The binder covered a patch of pantetheine-phosphate adenylyltransferase from Pumilibacter, an enzyme of coenzyme A biosynthesis. The patch consisted of one face of a helix, a neighbouring pocket lined by strands and loops, and a polar rim. The structures and outcomes described here are all model predictions, and none was checked by experiment.

Target sequence: MTDIGLLAGSFDPFTLGHYDIAVRAAKLFTHLYIGVAADTGNKRCVATLQERTEIVKKSVADISNVCVYTFDGFLTDFAKEIGASTVVRGLRTFKDFEYEKSLSQVYKSQWKDIETVFLISLPEFSHISGTIVRDLALSGGSLTGYVCESARKSVEKVYGRRG

Starting design, a minibinder of 83 residues: MSEERRRRYEKNAREAFKVFIKELRKYDPDAEEDEVREEFEEEFEDFFDEFDDYEIDAPGVSLAAVAAFGVLNPYLAKLAARQ

Predicted structure:
Amino acid sequence: MTDIGLLAGSFDPFTLGHYDIAVRAAKLFTHLYIGVAADTGNKRCVATLQERTEIVKKSVADISNVCVYTFDGFLTDFAKEIGASTVVRGLRTFKDFEYEKSLSQVYKSQWKDIETVFLISLPEFSHISGTIVRDLALSGGSLTGYVCESARKSVEKVYGRRG
Amino acid sequence: MSEERRRRYEKNAREAFKVFIKELRKYDPDAEEDEVREEFEEEFEDFFDEFDDYEIDAPGVSLAAVAAFGVLNPYLAKLAARQ
Repeated sequence: MTDIGLLAGSFDPFTLGHYDIAVRAAKLFTHLYIGVAADTGNKRCVATLQERTEIVKKSVADISNVCVYTFDGFLTDFAKEIGASTVVRGLRTFKDFEYEKSLSQVYKSQWKDIETVFLISLPEFSHISGTIVRDLALSGGSLTGYVCESARKSVEKVYGRRG
Repeated sequence: MSEERRRRYEKNAREAFKVFIKELRKYDPDAEEDEVREEFEEEFEDFFDEFDDYEIDAPGVSLAAVAAFGVLNPYLAKLAARQ
């Protein structure tokens, strides 16, 4: 078991798919850091960094060895600061793997000691995406079964306000 | 192709090629930009079409950097197969 793992993402919003990965990752490391990225490549988030981070914190409040932080700039710099040389990512599809492989290689090119570990998404969460959650919230649909119940009202408030 | 999409394509292609050629030269120090540019551009176009409209999460890096490695991987596999 390695000491510290890092699960990083935009989390726009954090979903039950992300939660499943977080719970399972927390069993593999002494400590799991969840890093909410301000800088998400070319992706434009709907919610603010603060809104996304609060949703993550509410979602994982029941996991005792998880800490939630925000970061901007390079993931590898943040990883060094917190002492995490292992990045955790979830895999839903084969197509995701080609992208995730390239992403892990970017991280490795920036810090030779970093490693990426993949957890395969459970079948019951494979249909969940940030896009689906945002669409449901905007249309007034139920978010039960898509996000953590502890964060559901926050997700409805943040993503349903767009009119 | 819309003007906005074309602008994003051109920007990302330039950035990705810089990363690509730098990394390629670690394995093929004599690589010439003119000799590899056409193959890079074909592979990059495929990558960009696959992922520009797809909501891909790239925490703490750029899409251009990810794309550069996406093009580099199959290129290096071809070089290894020749040996």

The binder's second and third helices lay against the target helix running from K95 to Q110. The loop between them reached toward the target's A8, G9 and S10, while the binder's first helix met the target loop around N42. Each round edited the working design, meaning the best one so far, and was compared with it.

## Round 1: position 73

N to H at position 73, in the binder's third helix, was predicted to be harmless. The asparagine had formed a hydrogen bond with the target's Q105, whereas the histidine rested against that residue. This suggested that the hydrogen bond was dispensable, at least with a ring in its place. The edit was not kept.

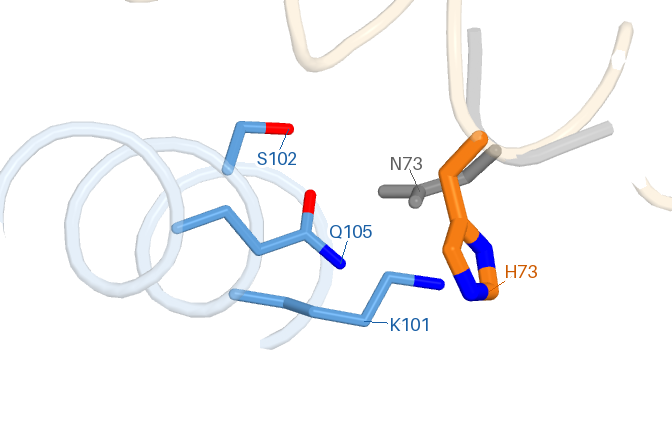
N to H at position 73 beside the target's K101, S102 and Q105, with the old side chain gray, the new one orange and target residues blue. Throughout, dashed lines are the polar contacts of just the one model drawn; only those that persist from model to model count as bonds in the text.

## Round 2: position 66

With V to Q at position 66, also in the third helix, the design ranked worse. The valine had fitted against the target's Y99, S102 and L103. The glutamine still touched S102 and L103 and made hydrogen bonds to S102 and the backbone of Y99, but the backbone of the binder's G70 lost its own bond to S102. A longer, polar side chain probably suited this largely nonpolar spot poorly, since its new bonds had to pay for stripping water from the amide. The valine stayed.

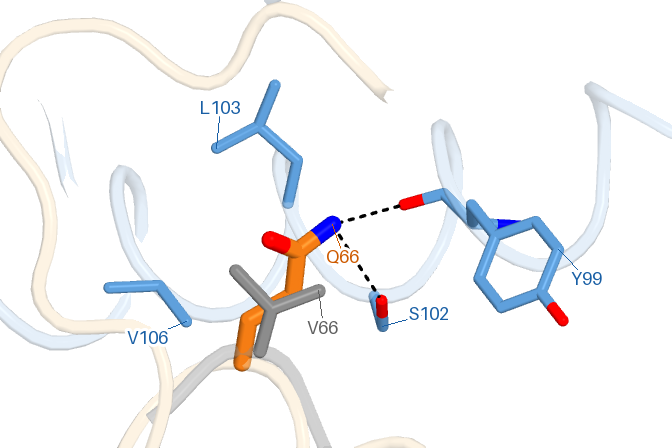
V to Q at position 66, shown with the target's Y99, S102, L103 and V106.

## Round 3: position 65

A to E at position 65, one residue earlier in that helix, left predicted affinity about unchanged. Both side chains leaned on the target's V106. Glutamate can offer its nonpolar stem to a neighbour while holding its charge in water, which may explain the tolerance. The working design retained alanine.

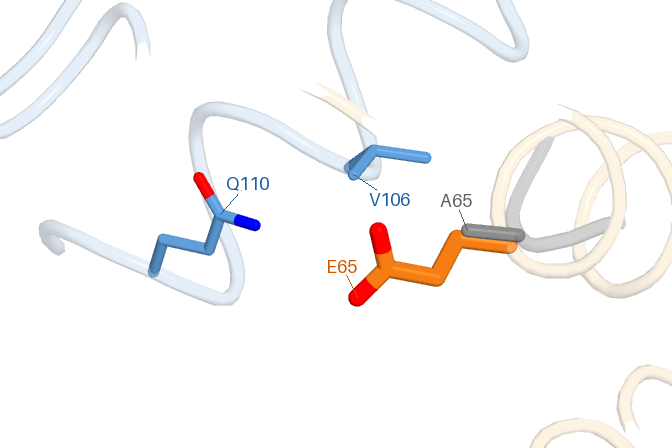
A to E at position 65, near the target's V106 and Q110.

## Round 4: position 69

The design carrying F to S at position 69, in the third helix, came out far behind in the prediction. The phenylalanine had spread across S102, Q105, V106 and S109 on the target helix. With serine, the binder could not be placed reliably, so there were no new contacts to interpret. The broad ring was probably an anchor that a small polar group could not replace, and it was retained.

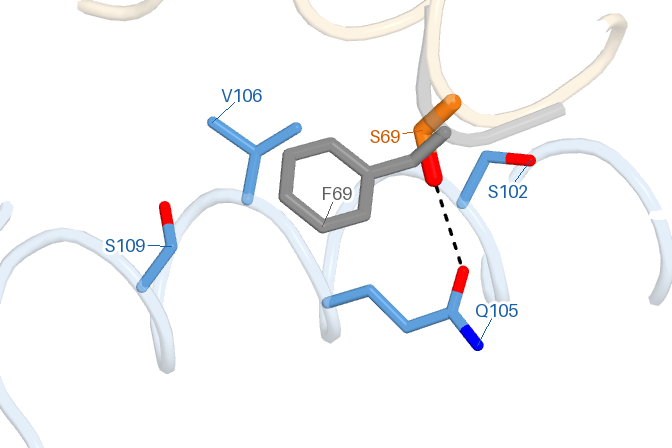
F to S at position 69, with the target's S102, Q105, V106 and S109.

## Round 5: position 59

Predicted affinity decreased with P to W at position 59, in the loop between the binder's second and third helices. The proline had sat against the target's A8, G9 and L75, its backbone hydrogen-bonded to Y107. The tryptophan reached further, to the target's A37 and F71, and its backbone bonded to L75 instead of Y107. Nearby, the binder's E55 and D57 lost contacts. Filling more of the pocket apparently came at the expense of the loop's fit, which proline's rigid ring may have helped to set. The edit was dropped.

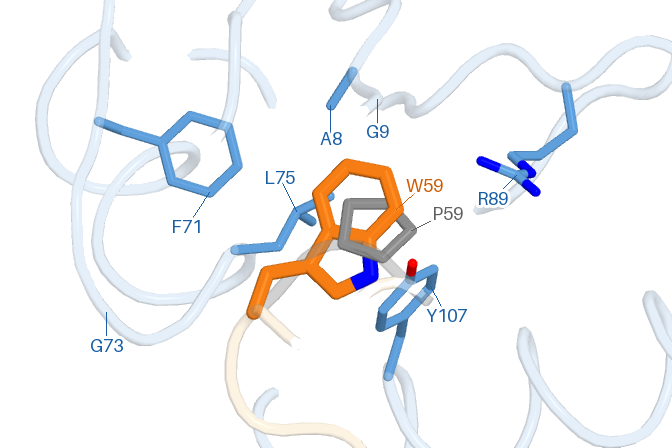
P to W at position 59, among target residues including A8, G9, F71, L75 and Y107.

## Round 6: positions 12 and 55

N to W at position 12, in the first helix, and E to Y at position 55, in the loop, together ranked about level with the working design. At position 12, a hydrogen bond to the target's N42 gave way to ring packing on the same residue. E55 had made a hydrogen bond to the target's T131 and a salt bridge to R134; the tyrosine instead bonded to S10 and lay against K43. The polar rim seemed to accept alternative contacts, although a gain from one edit could have hidden a loss from the other. Neither was carried forward.

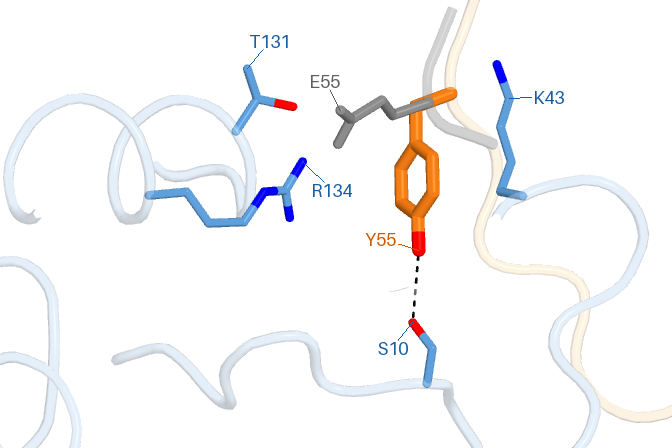
E to Y at position 55, with the target's S10, K43, T131 and R134.

## Round 7: positions 50 and 69

Combining E to Q at position 50, in the second helix, with F to L at position 69, in the third, was predicted to be very harmful. The first edit removed the charge behind a salt bridge to the target's K95, and the second removed the ring covering the target's S102, Q105, V106 and S109. No dependable binding arrangement emerged. Round 4 cast suspicion on position 69, but this pair could not separate the two effects. Both edits were discarded.

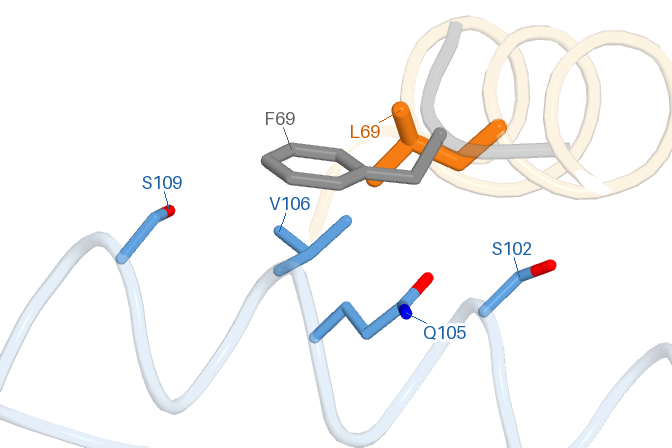
F to L at position 69, beside the target's S102, Q105, V106 and S109.

## Round 8: position 58

A to M at position 58, in the loop, made little difference to the prediction. The alanine had only grazed the target's T40, Y99 and L103, and the methionine was similarly loose beside T40, N42 and L103. The longer, flexible side chain appeared to find room without finding a snug site, and it was not adopted.

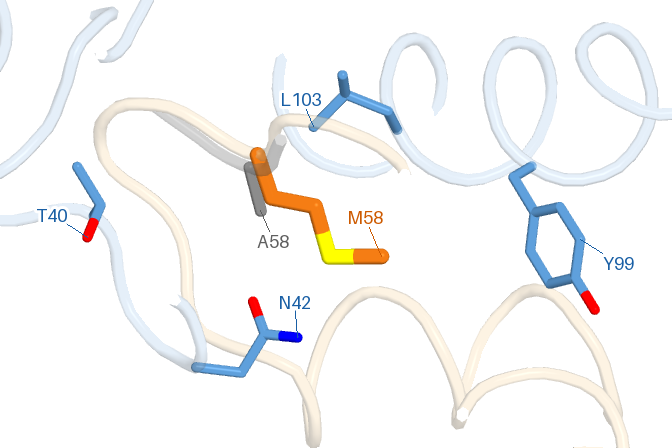
A to M at position 58, near the target's T40, N42, Y99 and L103.

## Round 9: position 51

F to Y at position 51, in the second helix, ranked better. Both rings packed against the target's Y99, so the edit preserved the aromatic contact while adding a hydroxyl able to form hydrogen bonds. No new interaction showed up in this comparison, and the contacts did not account for the gain. The variant became the working design.

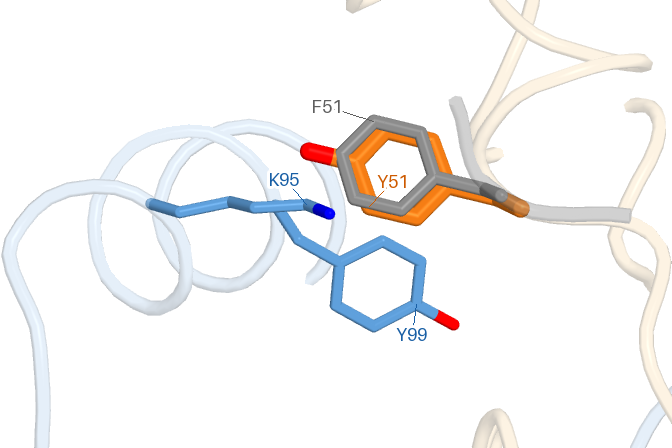
F to Y at position 51, with the target's K95 and Y99.

## Round 10: position 69

F to L at position 69, now made alone in the third helix, ranked far lower than the working design. Without the ring against the target's S102, Q105, V106 and S109, the complex again had no trustworthy pose. This edit was therefore enough to cause a drop like that of round 7, leaving the effect of position 50 unknown. Because leucine is also hydrophobic, the size and flat shape of phenylalanine probably mattered. The phenylalanine remained.

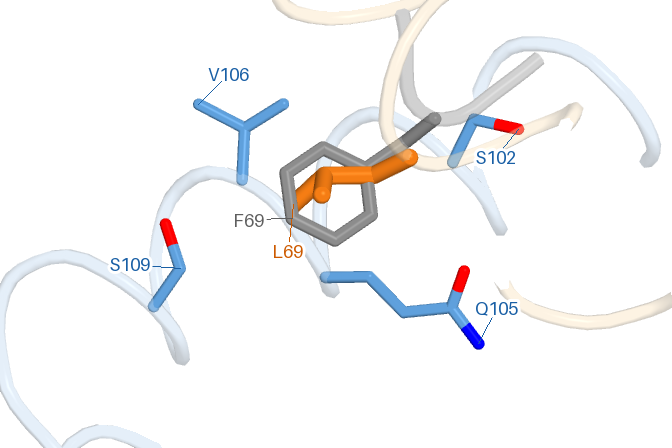
F to L at position 69, shown against the target's S102, Q105, V106 and S109.

## Round 11: position 59

P to L at position 59, in the loop, brought a large decrease in predicted affinity. In the current working design, the proline touched the target's A8, G9 and R89, with its backbone bonded to Y107. The leucine kept A8 and G9 but exchanged R89 for L75, and the binder's F47 lost contact with the target's Y99. As with tryptophan, the backbone bond moved from Y107 to L75. Both results pointed to a need for proline's compact shape and constrained backbone, though the contacts left unclear why leucine cost more. The edit was rejected.

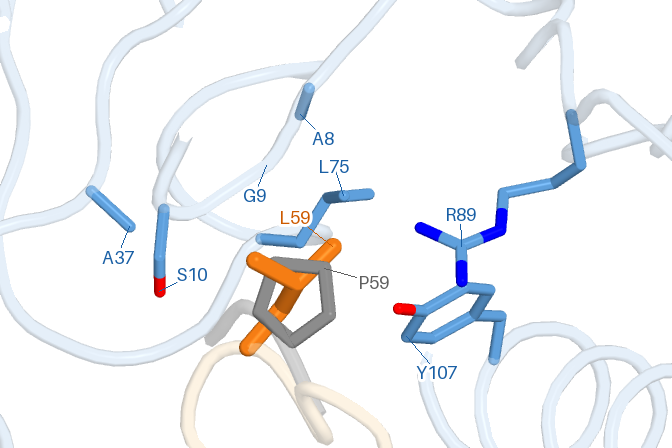
P to L at position 59, among target residues including A8, G9, L75, R89 and Y107.

## Round 12: position 8

After R to H at position 8, in the first helix, the design ranked neither higher nor lower to any clear degree. The arginine had no consistent partner on the target. The histidine hydrogen-bonded to the target's N42, and the binder's E55 gained a salt bridge to K43. Such contacts at an exposed edge compete with water, which may be why they added little. The arginine was kept.

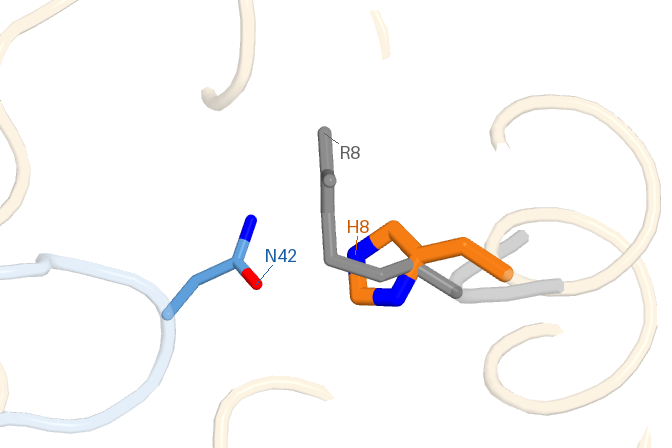
R to H at position 8, next to the target's N42.

## Round 13: position 63

L to F at position 63, early in the third helix, came out ahead in the prediction. Leucine and phenylalanine both rested on the target's N42, and no contacts changed elsewhere. A flat ring may have covered the asparagine more fully, but the contacts alone did not establish a reason. The edit joined Y51 in the working design.

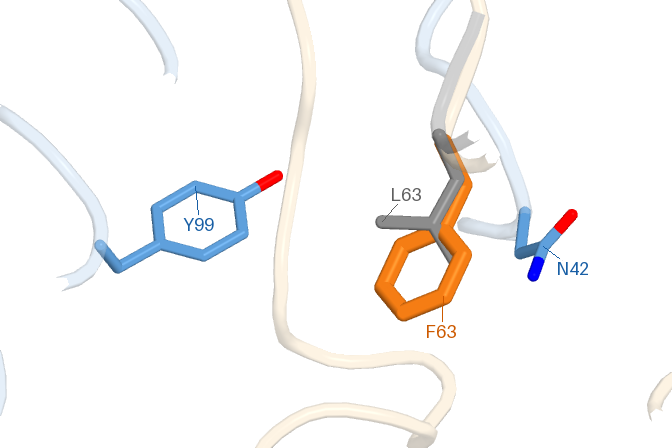
L to F at position 63, with the target's N42 and Y99.

## Round 14: positions 51 and 56

Y to F at position 51, in the second helix, paired with I to L at position 56, in the loop, was predicted to be harmless. The binder's Y51 had by now been modelled against the target's K95 and Y99, with a hydrogen bond to the backbone of K95. Phenylalanine lost that bond, kept the packing and also touched the target's E98, while the binder's E50 came close to the like charge of E98. Leucine lay on the target's Y99 as isoleucine had.

Undoing the round 9 edit thus carried no clear cost here. Either the leucine compensated, or the tyrosine's advantage depended on its surroundings. The working design was left as it was.

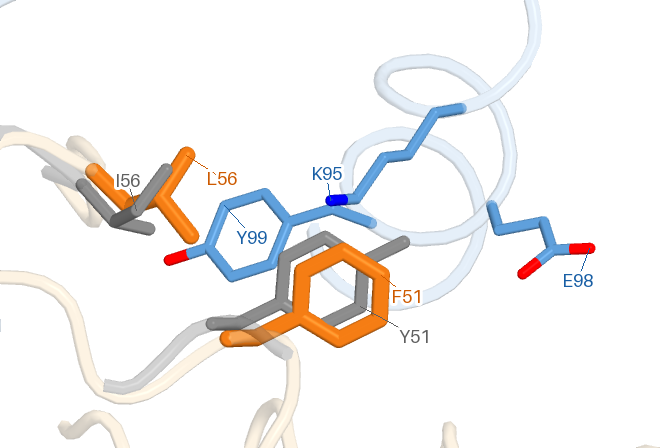
Y to F at position 51, from the round that also changed I to L at position 56, with the target's K95, E98 and Y99.

## Round 15: positions 56 and 74

With I to Y at position 56, in the loop, and P to V at position 74, in the third helix, predicted affinity increased greatly. The isoleucine had touched only the target's Y99. The tyrosine extended across K95, D96 and Y99 and hydrogen-bonded to D96, a good match for a site that mixes aromatic surface with charge. The backbone of the binder's Y54 also gained a bond to the target's K43.

Neither residue at position 74 made lasting contact with the target, but removing a proline could have steadied the helix. Since neither edit was tried alone, the gain belonged to the pair, and both were kept.

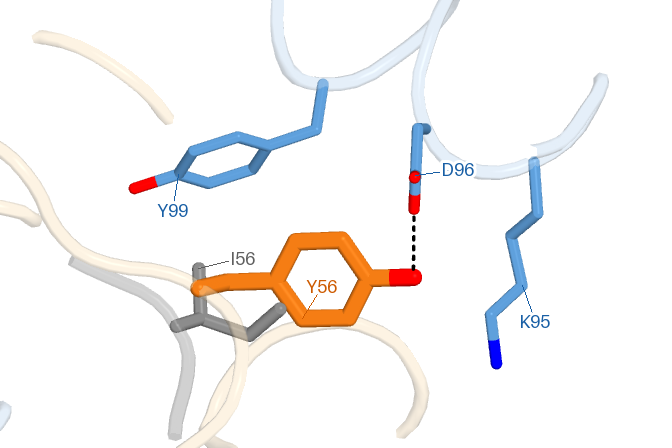
I to Y at position 56, with the target's K95, D96 and Y99.

## The resulting design

The round 15 variant was the best overall. It ranked far higher than the starting design, and its interface was predicted with confidence. It carried F to Y at position 51, I to Y at position 56, L to F at position 63 and P to V at position 74.

Final sequence: MSEERRRRYEKNAREAFKVFIKELRKYDPDAEEDEVREEFEEEFEDFFDEYDDYEYDAPGVSFAAVAAFGVLNVYLAKLAARQ

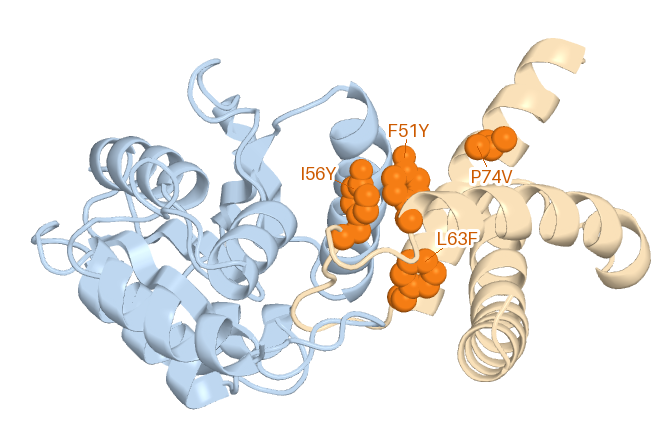
The whole final complex, with the target pale blue, the binder pale orange and the side chains that differ from the start as orange spheres.

## What the target wanted from a binder

The predictions favored a broad aromatic ring at binder position 69, lying across the target helix from S102 to S109, and a compact nonpolar residue at position 66 against the target's Y99 and L103. They also favored proline at position 59, seated by the target's A8 and G9 with its backbone bonded to Y107. Beside it in the final model, the binder's D57 bonded to the target's S10 and R89, although that position was never varied.

Around this core, the preferred designs had phenylalanine at position 63 against the target's N42 and tyrosines at positions 51 and 56 around the target's K95, D96 and Y99. The advantage of Y51 was not evident in every setting, and Y56 was only assessed together with V74. Binder positions 8, 58, 65 and 73, and 12 and 55 as a pair, accepted the replacements tried without clear gain.

The predictions argued against shrinking the ring at position 69, placing a longer polar side chain at position 66, or trading the proline at position 59 for a bulkier hydrophobic residue, even where the replacement made new contacts.